# Editing an antibody against an S100 protein

The target is a vertebrate S100 protein, from a family of small calcium-binding proteins. The site is a helical surface near its N-terminus, together with an adjoining loop.

Target sequence: MSDLEGCMTTLIAVFHAYSGKEGDKYKLNKGELKELLTNELSGFLGSQKDAAAVDKVMKDLDSNKDGEVDFQEFIILVAALTVACSDFFKEYLESSGKI

The binder is an antibody Fv, with heavy (VH) and light (VL) variable domains, each numbered sequentially.

Starting design: VH: QVQLQESGPGLVKPSQTLSLTCSFSGFGKKQDRVSIGWIRQPSGKGLEWLAYINYQGITAYNPSLKSRLTISKDTSKNQVSLKITSVTAADTAVYFCAREEGDGLDYWGQGTLVTVSS VL: DIQMTQSTSSLSASVGDRVTITCRASQRINKILAWYQQKPGKAVKLLIYYATFLESGVPSRFSGSGSGTDYTLTISSLQQEDFATYFCQQLLSIPHTFGQGTKLEIK

This is the structural model for those sequences.
Amino acid sequence: MSDLEGCMTTLIAVFHAYSGKEGDKYKLNKGELKELLTNELSGFLGSQKDAAAVDKVMKDLDSNKDGEVDFQEFIILVAALTVACSDFFKEYLESSGKI
Amino acid sequence: QVQLQESGPGLVKPSQTLSLTCSFSGFGKKQDRVSIGWIRQPSGKGLEWLAYINYQGITAYNPSLKSRLTISKDTSKNQVSLKITSVTAADTAVYFCAREEGDGLDYWGQGTLVTVSS
Amino acid sequence: DIQMTQSTSSLSASVGDRVTITCRASQRINKILAWYQQKPGKAVKLLIYYATFLESGVPSRFSGSGSGTDYTLTISSLQQEDFATYFCQQLLSIPHTFGQGTKLEIK
Repeated sequence: MSDLEGCMTTLIAVFHAYSGKEGDKYKLNKGELKELLTNELSGFLGSQKDAAAVDKVMKDLDSNKDGEVDFQEFIILVAALTVACSDFFKEYLESSGKI
Repeated sequence: QVQLQESGPGLVKPSQTLSLTCSFSGFGKKQDRVSIGWIRQPSGKGLEWLAYINYQGITAYNPSLKSRLTISKDTSKNQVSLKITSVTAADTAVYFCAREEGDGLDYWGQGTLVTVSS
Repeated sequence: DIQMTQSTSSLSASVGDRVTITCRASQRINKILAWYQQKPGKAVKLLIYYATFLESGVPSRFSGSGSGTDYTLTISSLQQEDFATYFCQQLLSIPHTFGQGTKLEIK
């Protein structure tokens, strides 16, 4: 198992654990998304996380306006956060004079 | 209401092929989206994961046994089969099938004993 | 392969006891770990998935914890029906290996 395959497996497992217990629920409601963000992405969201941020994330990701986030939308979130983390390190390095 | 049932030969001679079948029912609207894993347990020993097949037909095998294992499905019969070639006494075990989700095996059959003996 | 180790193969306890069963992975498994209960003559039962989530229909006295390589199953007040063998399993990497089991016996 490659590290990249392990990351993909983990993304699926995290989404499935929070999206429901029925085995056929493939969407995160607002409460489930908040719980996932709080427990699994607290490092990326740090002290900036709040209820308004959850509402904004939910609205921005809910492309079909059903009030829920599907797996594709969740993956878009993860990609956006990964890019933002990379930009954060560039910004940090620039501010510290290293680049 | 959810049921998984293993069936197999009971007794198999060394060097032969062991064939097992998992029949599953009771998943309602999700009946065509069942992914099945196979697990075995030698007497008095732990559980060994063997293989799985997801509902789309994608398979995975335990690498230590991969050359001897074949998993396949018959969606029209709601059945998954496992074949193990060139069996030895080390293949004597209770064989289980289970529904495999990405984070657990939530329904198990009762198991079927297979003894490899001359 | 990821090895799963349950260092205690047998544990004796009394009804009402708090019991902790441990499971250690040979590398990080990202909380993709399940706990099972096995009793003679009965189907194996999923208790916990994703290290901490309680399967539907499982009594709330069961709980799971851990991260990285170290995971635990806790039974907060042991009942007569809880005497069984308990297995952990990682599902991060093929093969989806099990621990060797911990048999919980009446004292």

Every structure and binding effect here is computed, and none is measured. At the start, VL lies along the target helix from Gly6 to Lys21, while VH meets target His16 and Tyr26. Each trial edits the parent, meaning the best design so far, and only improvements carry forward.

## VH Glu101Thr and Asp103Glu

Q: Do VH Glu101Thr and Asp103Glu improve recognition of the target?

A: No, predicted recognition worsens. In the parent, both CDR-H3 residues hydrogen-bond to target His16. Threonine shortens one side chain and removes its charge, while glutamate lengthens the other. Either could misalign those bonds, but the variant cannot be placed reliably enough to tell.

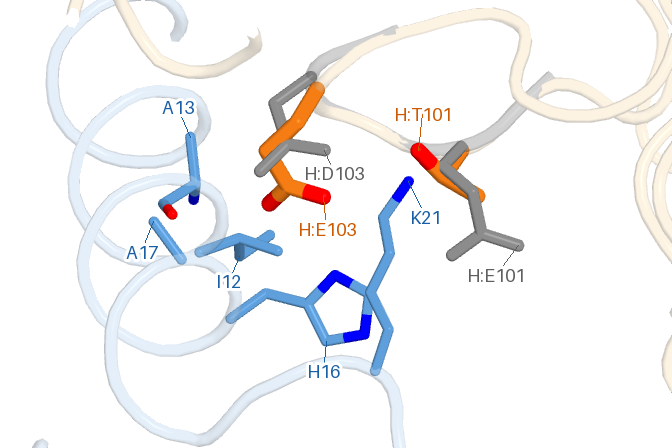
VH Glu101Thr and Asp103Glu near target His16, with old side chains gray, new ones orange and target residues blue. Only one of the repeated predictions is pictured each time, with dashes for its possible hydrogen bonds; the text counts only contacts that most of the models share.

## VL Tyr49Arg and Tyr50Leu

Q: Would VL Tyr49Arg with Tyr50Leu make a stronger or weaker binder?

A: Much weaker, by prediction. Framework Tyr49 rests on target Ala17, and Tyr50 in CDR-L2 covers target Val14 and Ala17 while hydrogen-bonding to Glu40. The new contacts are uncertain, but losing both rings and bringing a charge to this nonpolar patch probably spoils the fit.

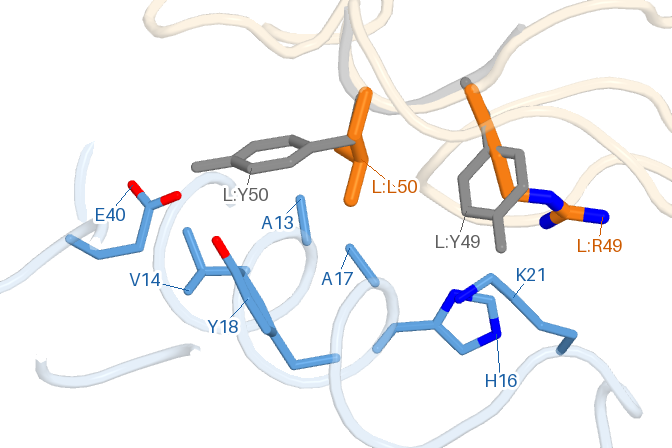
VL Tyr49Arg and Tyr50Leu, laid onto the parent's pose, near target Val14, Ala17 and Glu40.

## VL Tyr50His

Q: Is it true that VL Tyr50His leaves binding unaffected?

A: No, binding is predicted to drop. Histidine keeps a ring but is shorter and more polar than tyrosine. It may struggle to cover target Val14 and Ala17 while reaching Glu40, though no dependable structure confirms this.

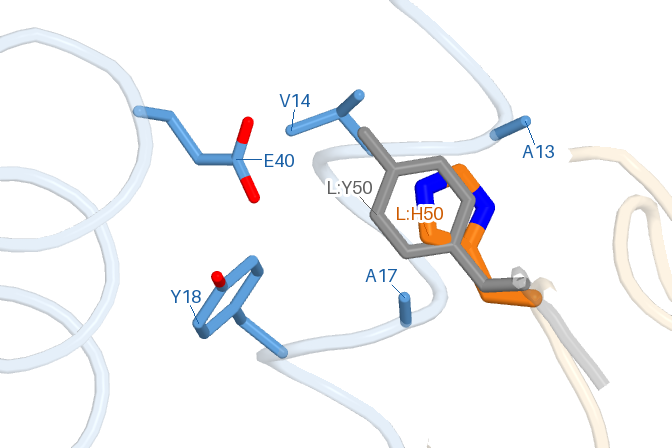
VL Tyr50His beside target Val14, Ala17 and Glu40.

## VH Lys30Asp

Q: Does VH Lys30Asp make the binder stick better?

A: Yes, predicted binding improves, and the edit joins the parent. The CDR-H1 lysine lies against target Tyr26, whereas aspartate only grazes it, so these contacts do not explain the gain. Charge might, since an acid could be more welcome than a base near a target loop carrying Lys25.

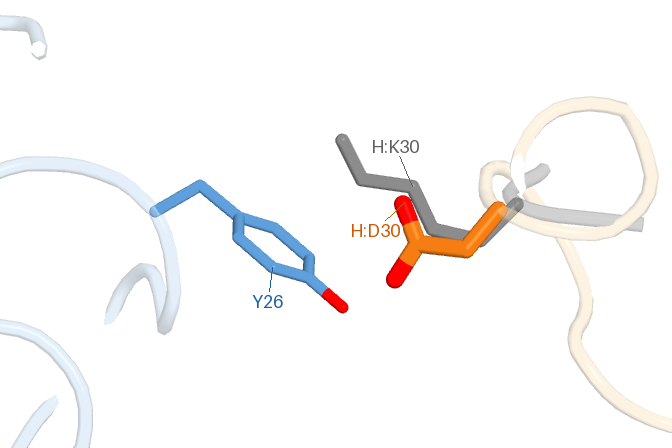
VH Lys30Asp beside target Tyr26, with the old binder laid onto the new pose.

## VL Asn30Asp

Q: How does VL Asn30Asp affect the favorability of binding?

A: Computed favorability goes down. This CDR-L1 asparagine touches target Thr10 and hydrogen-bonds to it. Aspartate is similar in shape, but its charged side chain cannot donate a hydrogen bond and is costlier to shield from water. That is a plausible cause, although the variant's placement is unresolved.

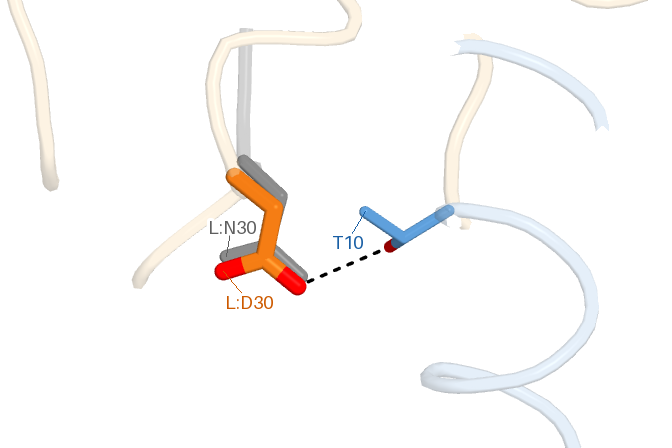
VL Asn30Asp beside target Thr10.

## VH Glu101Leu and VL Ile32Met

Q: Is the version with VH Glu101Leu and VL Ile32Met a better binder than the parent?

A: No, it is predicted to be far poorer. In this parent, VH Glu101 only brushes target Tyr26, while VL Ile32 nestles against target Thr9, Thr10 and Ala13. Long, flexible methionine may fit there less well than branched isoleucine, but the new contacts are unknown and either edit could be responsible.

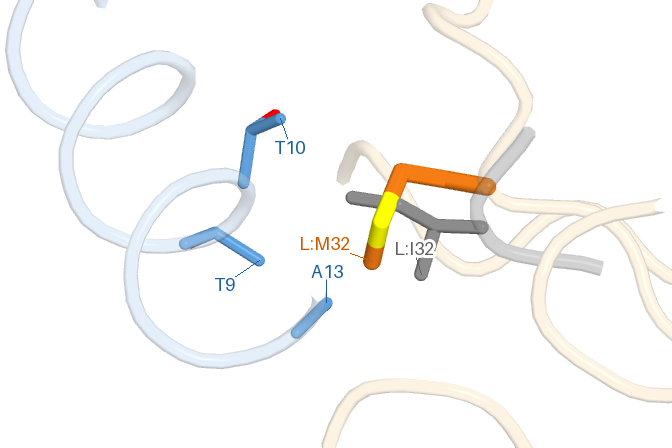
VL Ile32Met beside target Thr9, Thr10 and Ala13.

## VL Ile32Tyr

Q: Does VL Ile32Tyr confer improved recognition?

A: No, modelled recognition worsens sharply. Isoleucine sits against the small side chains of target Thr9, Thr10 and Ala13, probably leaving little room for a tyrosine ring. Crowding remains an inference, as the variant finds no convincing bound arrangement.

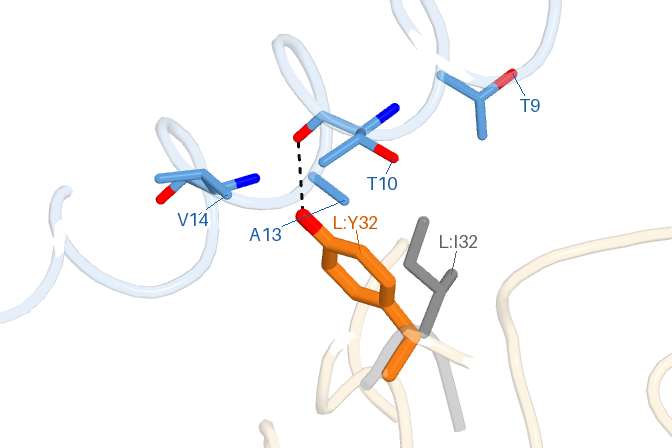
VL Ile32Tyr near target Thr9, Thr10, Ala13 and Val14.

## VL Phe53Pro

Q: With VL Phe53Pro, would you call the binder stronger or weaker?

A: Far weaker, according to the prediction. The CDR-L2 phenylalanine spans target Ala17, Tyr18 and Lys21. Proline lacks that broad surface and restricts the backbone, so it could both remove packing and distort the loop. Where it would sit is unclear.

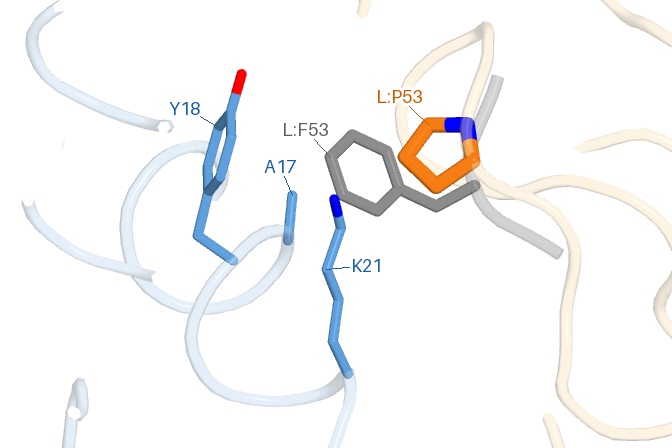
VL Phe53Pro near target Ala17, Tyr18 and Lys21.

## VH Asp103Leu and VL Leu92Lys

Q: Would VH Asp103Leu and VL Leu92Lys leave binding unchanged?

A: No, predicted binding drops steeply. In this parent, VH Asp103 skims target Ala13, His16 and Ala17, while VL Leu92 in CDR-L3 presses on target Met1, Gly6 and Thr9. Lysine's charge may be unwelcome on that patch, but without a trustworthy structure or separate trials, the blame cannot be divided.

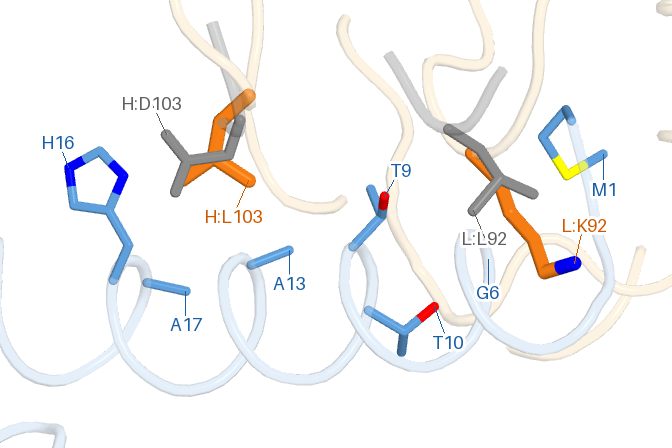
VH Asp103Leu and VL Leu92Lys with target Met1, Gly6, Thr9, Ala13 and Ala17.

## VL Tyr50Leu and Leu92Thr

Q: Do VL Tyr50Leu and Leu92Thr help the binder hold on?

A: No, they make computed binding much worse. Leucine cannot reproduce the tyrosine's hydrogen bond to target Glu40, and threonine offers less nonpolar surface to target Met1, Gly6 and Thr9. The variant's geometry is uncertain, and both losses may matter.

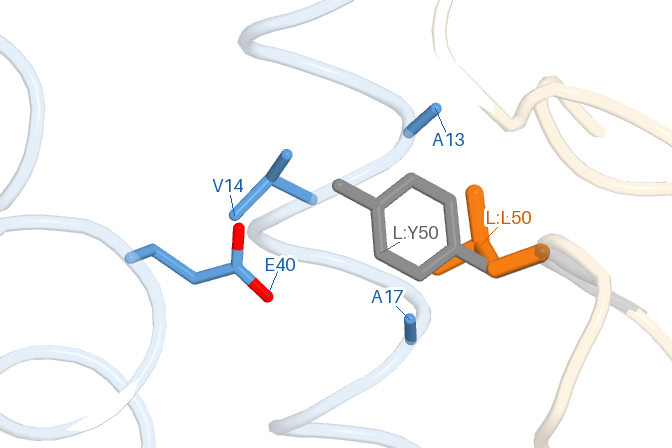
VL Tyr50Leu, laid onto the parent's pose, near target Val14, Ala17 and Glu40.

## VH Asp103Thr and VL Leu92Phe

Q: What happens to the favorability of binding with VH Asp103Thr and VL Leu92Phe?

A: It is predicted to go up, and both edits carry forward. Threonine settles onto target Ala13 and Ala17, which aspartate only skims, and its methyl group plausibly suits these alanines. Phenylalanine keeps contact with target Met1 and Gly6 but gives up Thr9, and VL Ser93 loses its packing against Met1. Neither edit can be credited alone.

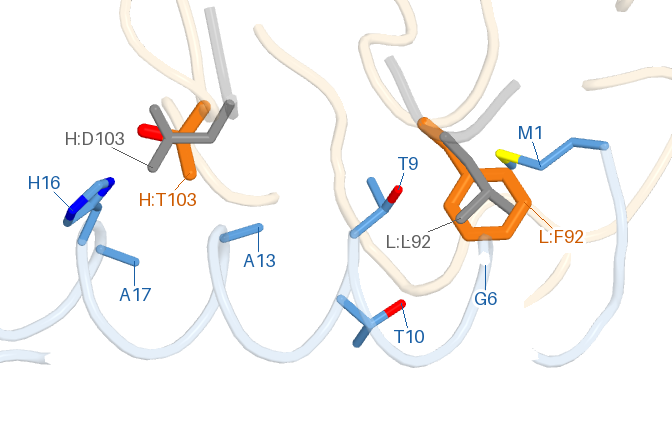
VH Asp103Thr and VL Leu92Phe with target Met1, Gly6, Ala13 and Ala17.

## VH Gly102Pro

Q: Does the VH Gly102Pro version bind better than the parent?

A: Yes, it is the better predicted binder and becomes the parent. Glycine hardly reaches target Ala13, whereas proline's ring rests on target Ile12 and His16. Besides adding packing, proline may steady CDR-H3 in a suitable shape.

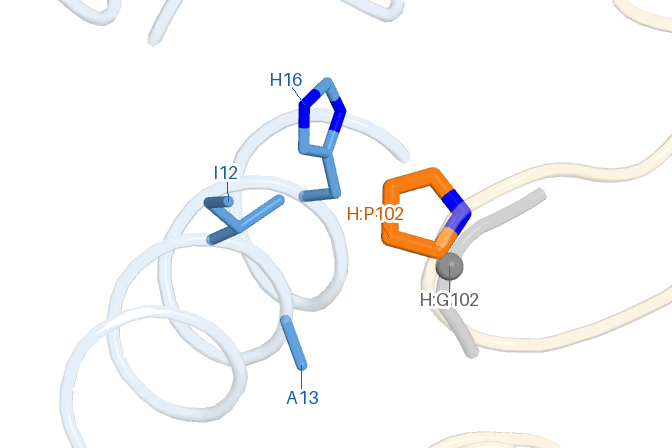
VH Gly102Pro beside target Ile12, Ala13 and His16.

## VH Asp30Gly and VL Ser93Arg

Q: Do VH Asp30Gly and VL Ser93Arg improve recognition?

A: No, recognition is expected to worsen. Arginine meets target Met1 more fully than serine does, and VL Phe92 gains contact with target Thr9. However, VH Asp30 leans on target Tyr26 in this parent, and glycine makes no lasting contact. VH Arg33 and Glu101 also lose Tyr26, and VH Lys29 loses its salt bridge to target Asp24. The losses at this loop seem to outweigh the gains.

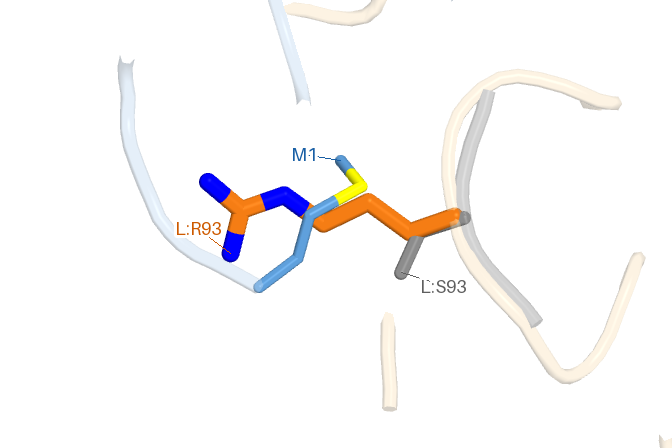
VL Ser93Arg beside target Met1.

## VH Pro102Ser and VL Ile32Arg

Q: Would VH Pro102Ser with VL Ile32Arg strengthen or weaken binding?

A: The pair is predicted to weaken it greatly. Serine touches target Ala13 in place of Ile12 and His16, though VH Thr103 picks up His16. Arginine keeps target Thr10 and Ala13 and hydrogen-bonds to Thr9, including its backbone. Meanwhile, VL Asn30 loses its bond to target Thr10, and VL Phe92 leaves target Met1 and Gly6. The new bonds apparently cannot repay the disruption around them.

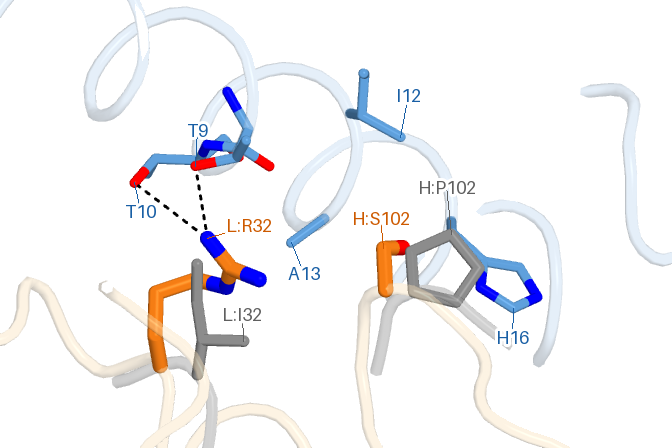
VH Pro102Ser and VL Ile32Arg near target Thr9, Thr10, Ile12, Ala13 and His16.

## VH Asp30Glu

Q: Is it true that VH Asp30Glu leaves binding unaffected?

A: Yes, predicted binding is essentially unchanged, so the parent keeps aspartate. Both acids rest on target Tyr26. The salt bridge from VH Lys29 to target Asp24 disappears, which suggests that it is not essential.

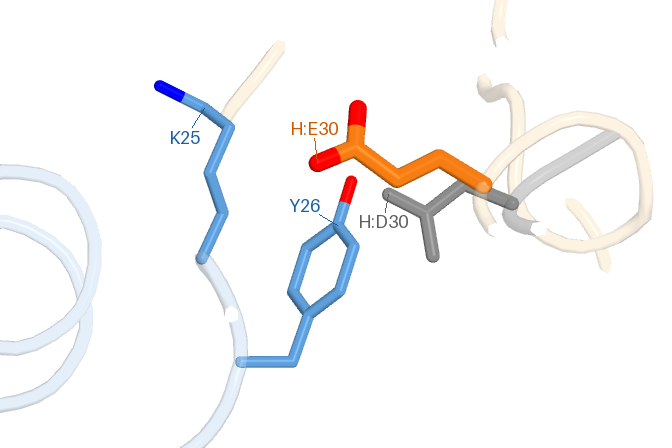
VH Asp30Glu beside target Lys25 and Tyr26.

## The resulting design

The best design combines VH Lys30Asp, Gly102Pro and Asp103Thr with VL Leu92Phe. Its predicted binding is far better than the start's, and its interface is modelled with moderate confidence.

Final design: VH: QVQLQESGPGLVKPSQTLSLTCSFSGFGKDQDRVSIGWIRQPSGKGLEWLAYINYQGITAYNPSLKSRLTISKDTSKNQVSLKITSVTAADTAVYFCAREEPTGLDYWGQGTLVTVSS VL: DIQMTQSTSSLSASVGDRVTITCRASQRINKILAWYQQKPGKAVKLLIYYATFLESGVPSRFSGSGSGTDYTLTISSLQQEDFATYFCQQLFSIPHTFGQGTKLEIK

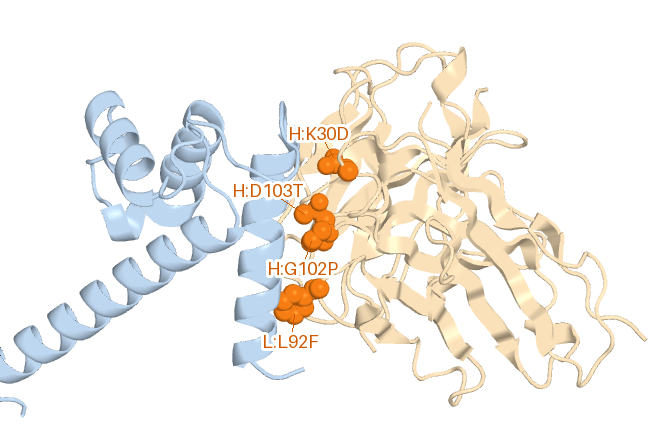
The whole complex, with the target pale blue, the binder pale orange and side chains that differ from the start as orange spheres.

## What this target wants

Along the target helix, the predictions favor close, uncharged packing. Aromatic VL Tyr49, Tyr50 and Phe53 surround target Ala17, branched VL Ile32 fits against target Thr9, Thr10 and Ala13, and neutral VL Asn30 hydrogen-bonds to Thr10. Compact VH Pro102 covers target Ile12 and His16. VH Thr103 on the target's alanines and VL Phe92 near its N-terminus are favored as a pair.

At the target loop, the predictions favor either acid at VH position 30, beside target Tyr26. VH Arg33 and Glu101 also contact that ring, and VH Asp106 forms a salt bridge with target Lys25.

The same results argue against replacing the VL aromatics, putting longer or bulkier residues at VL position 32, or making VL position 30 acidic. Lysine and threonine at VL position 92 also look unpromising, though both appear only in paired edits. Judge any new contact by what the rest of the interface gives up for it.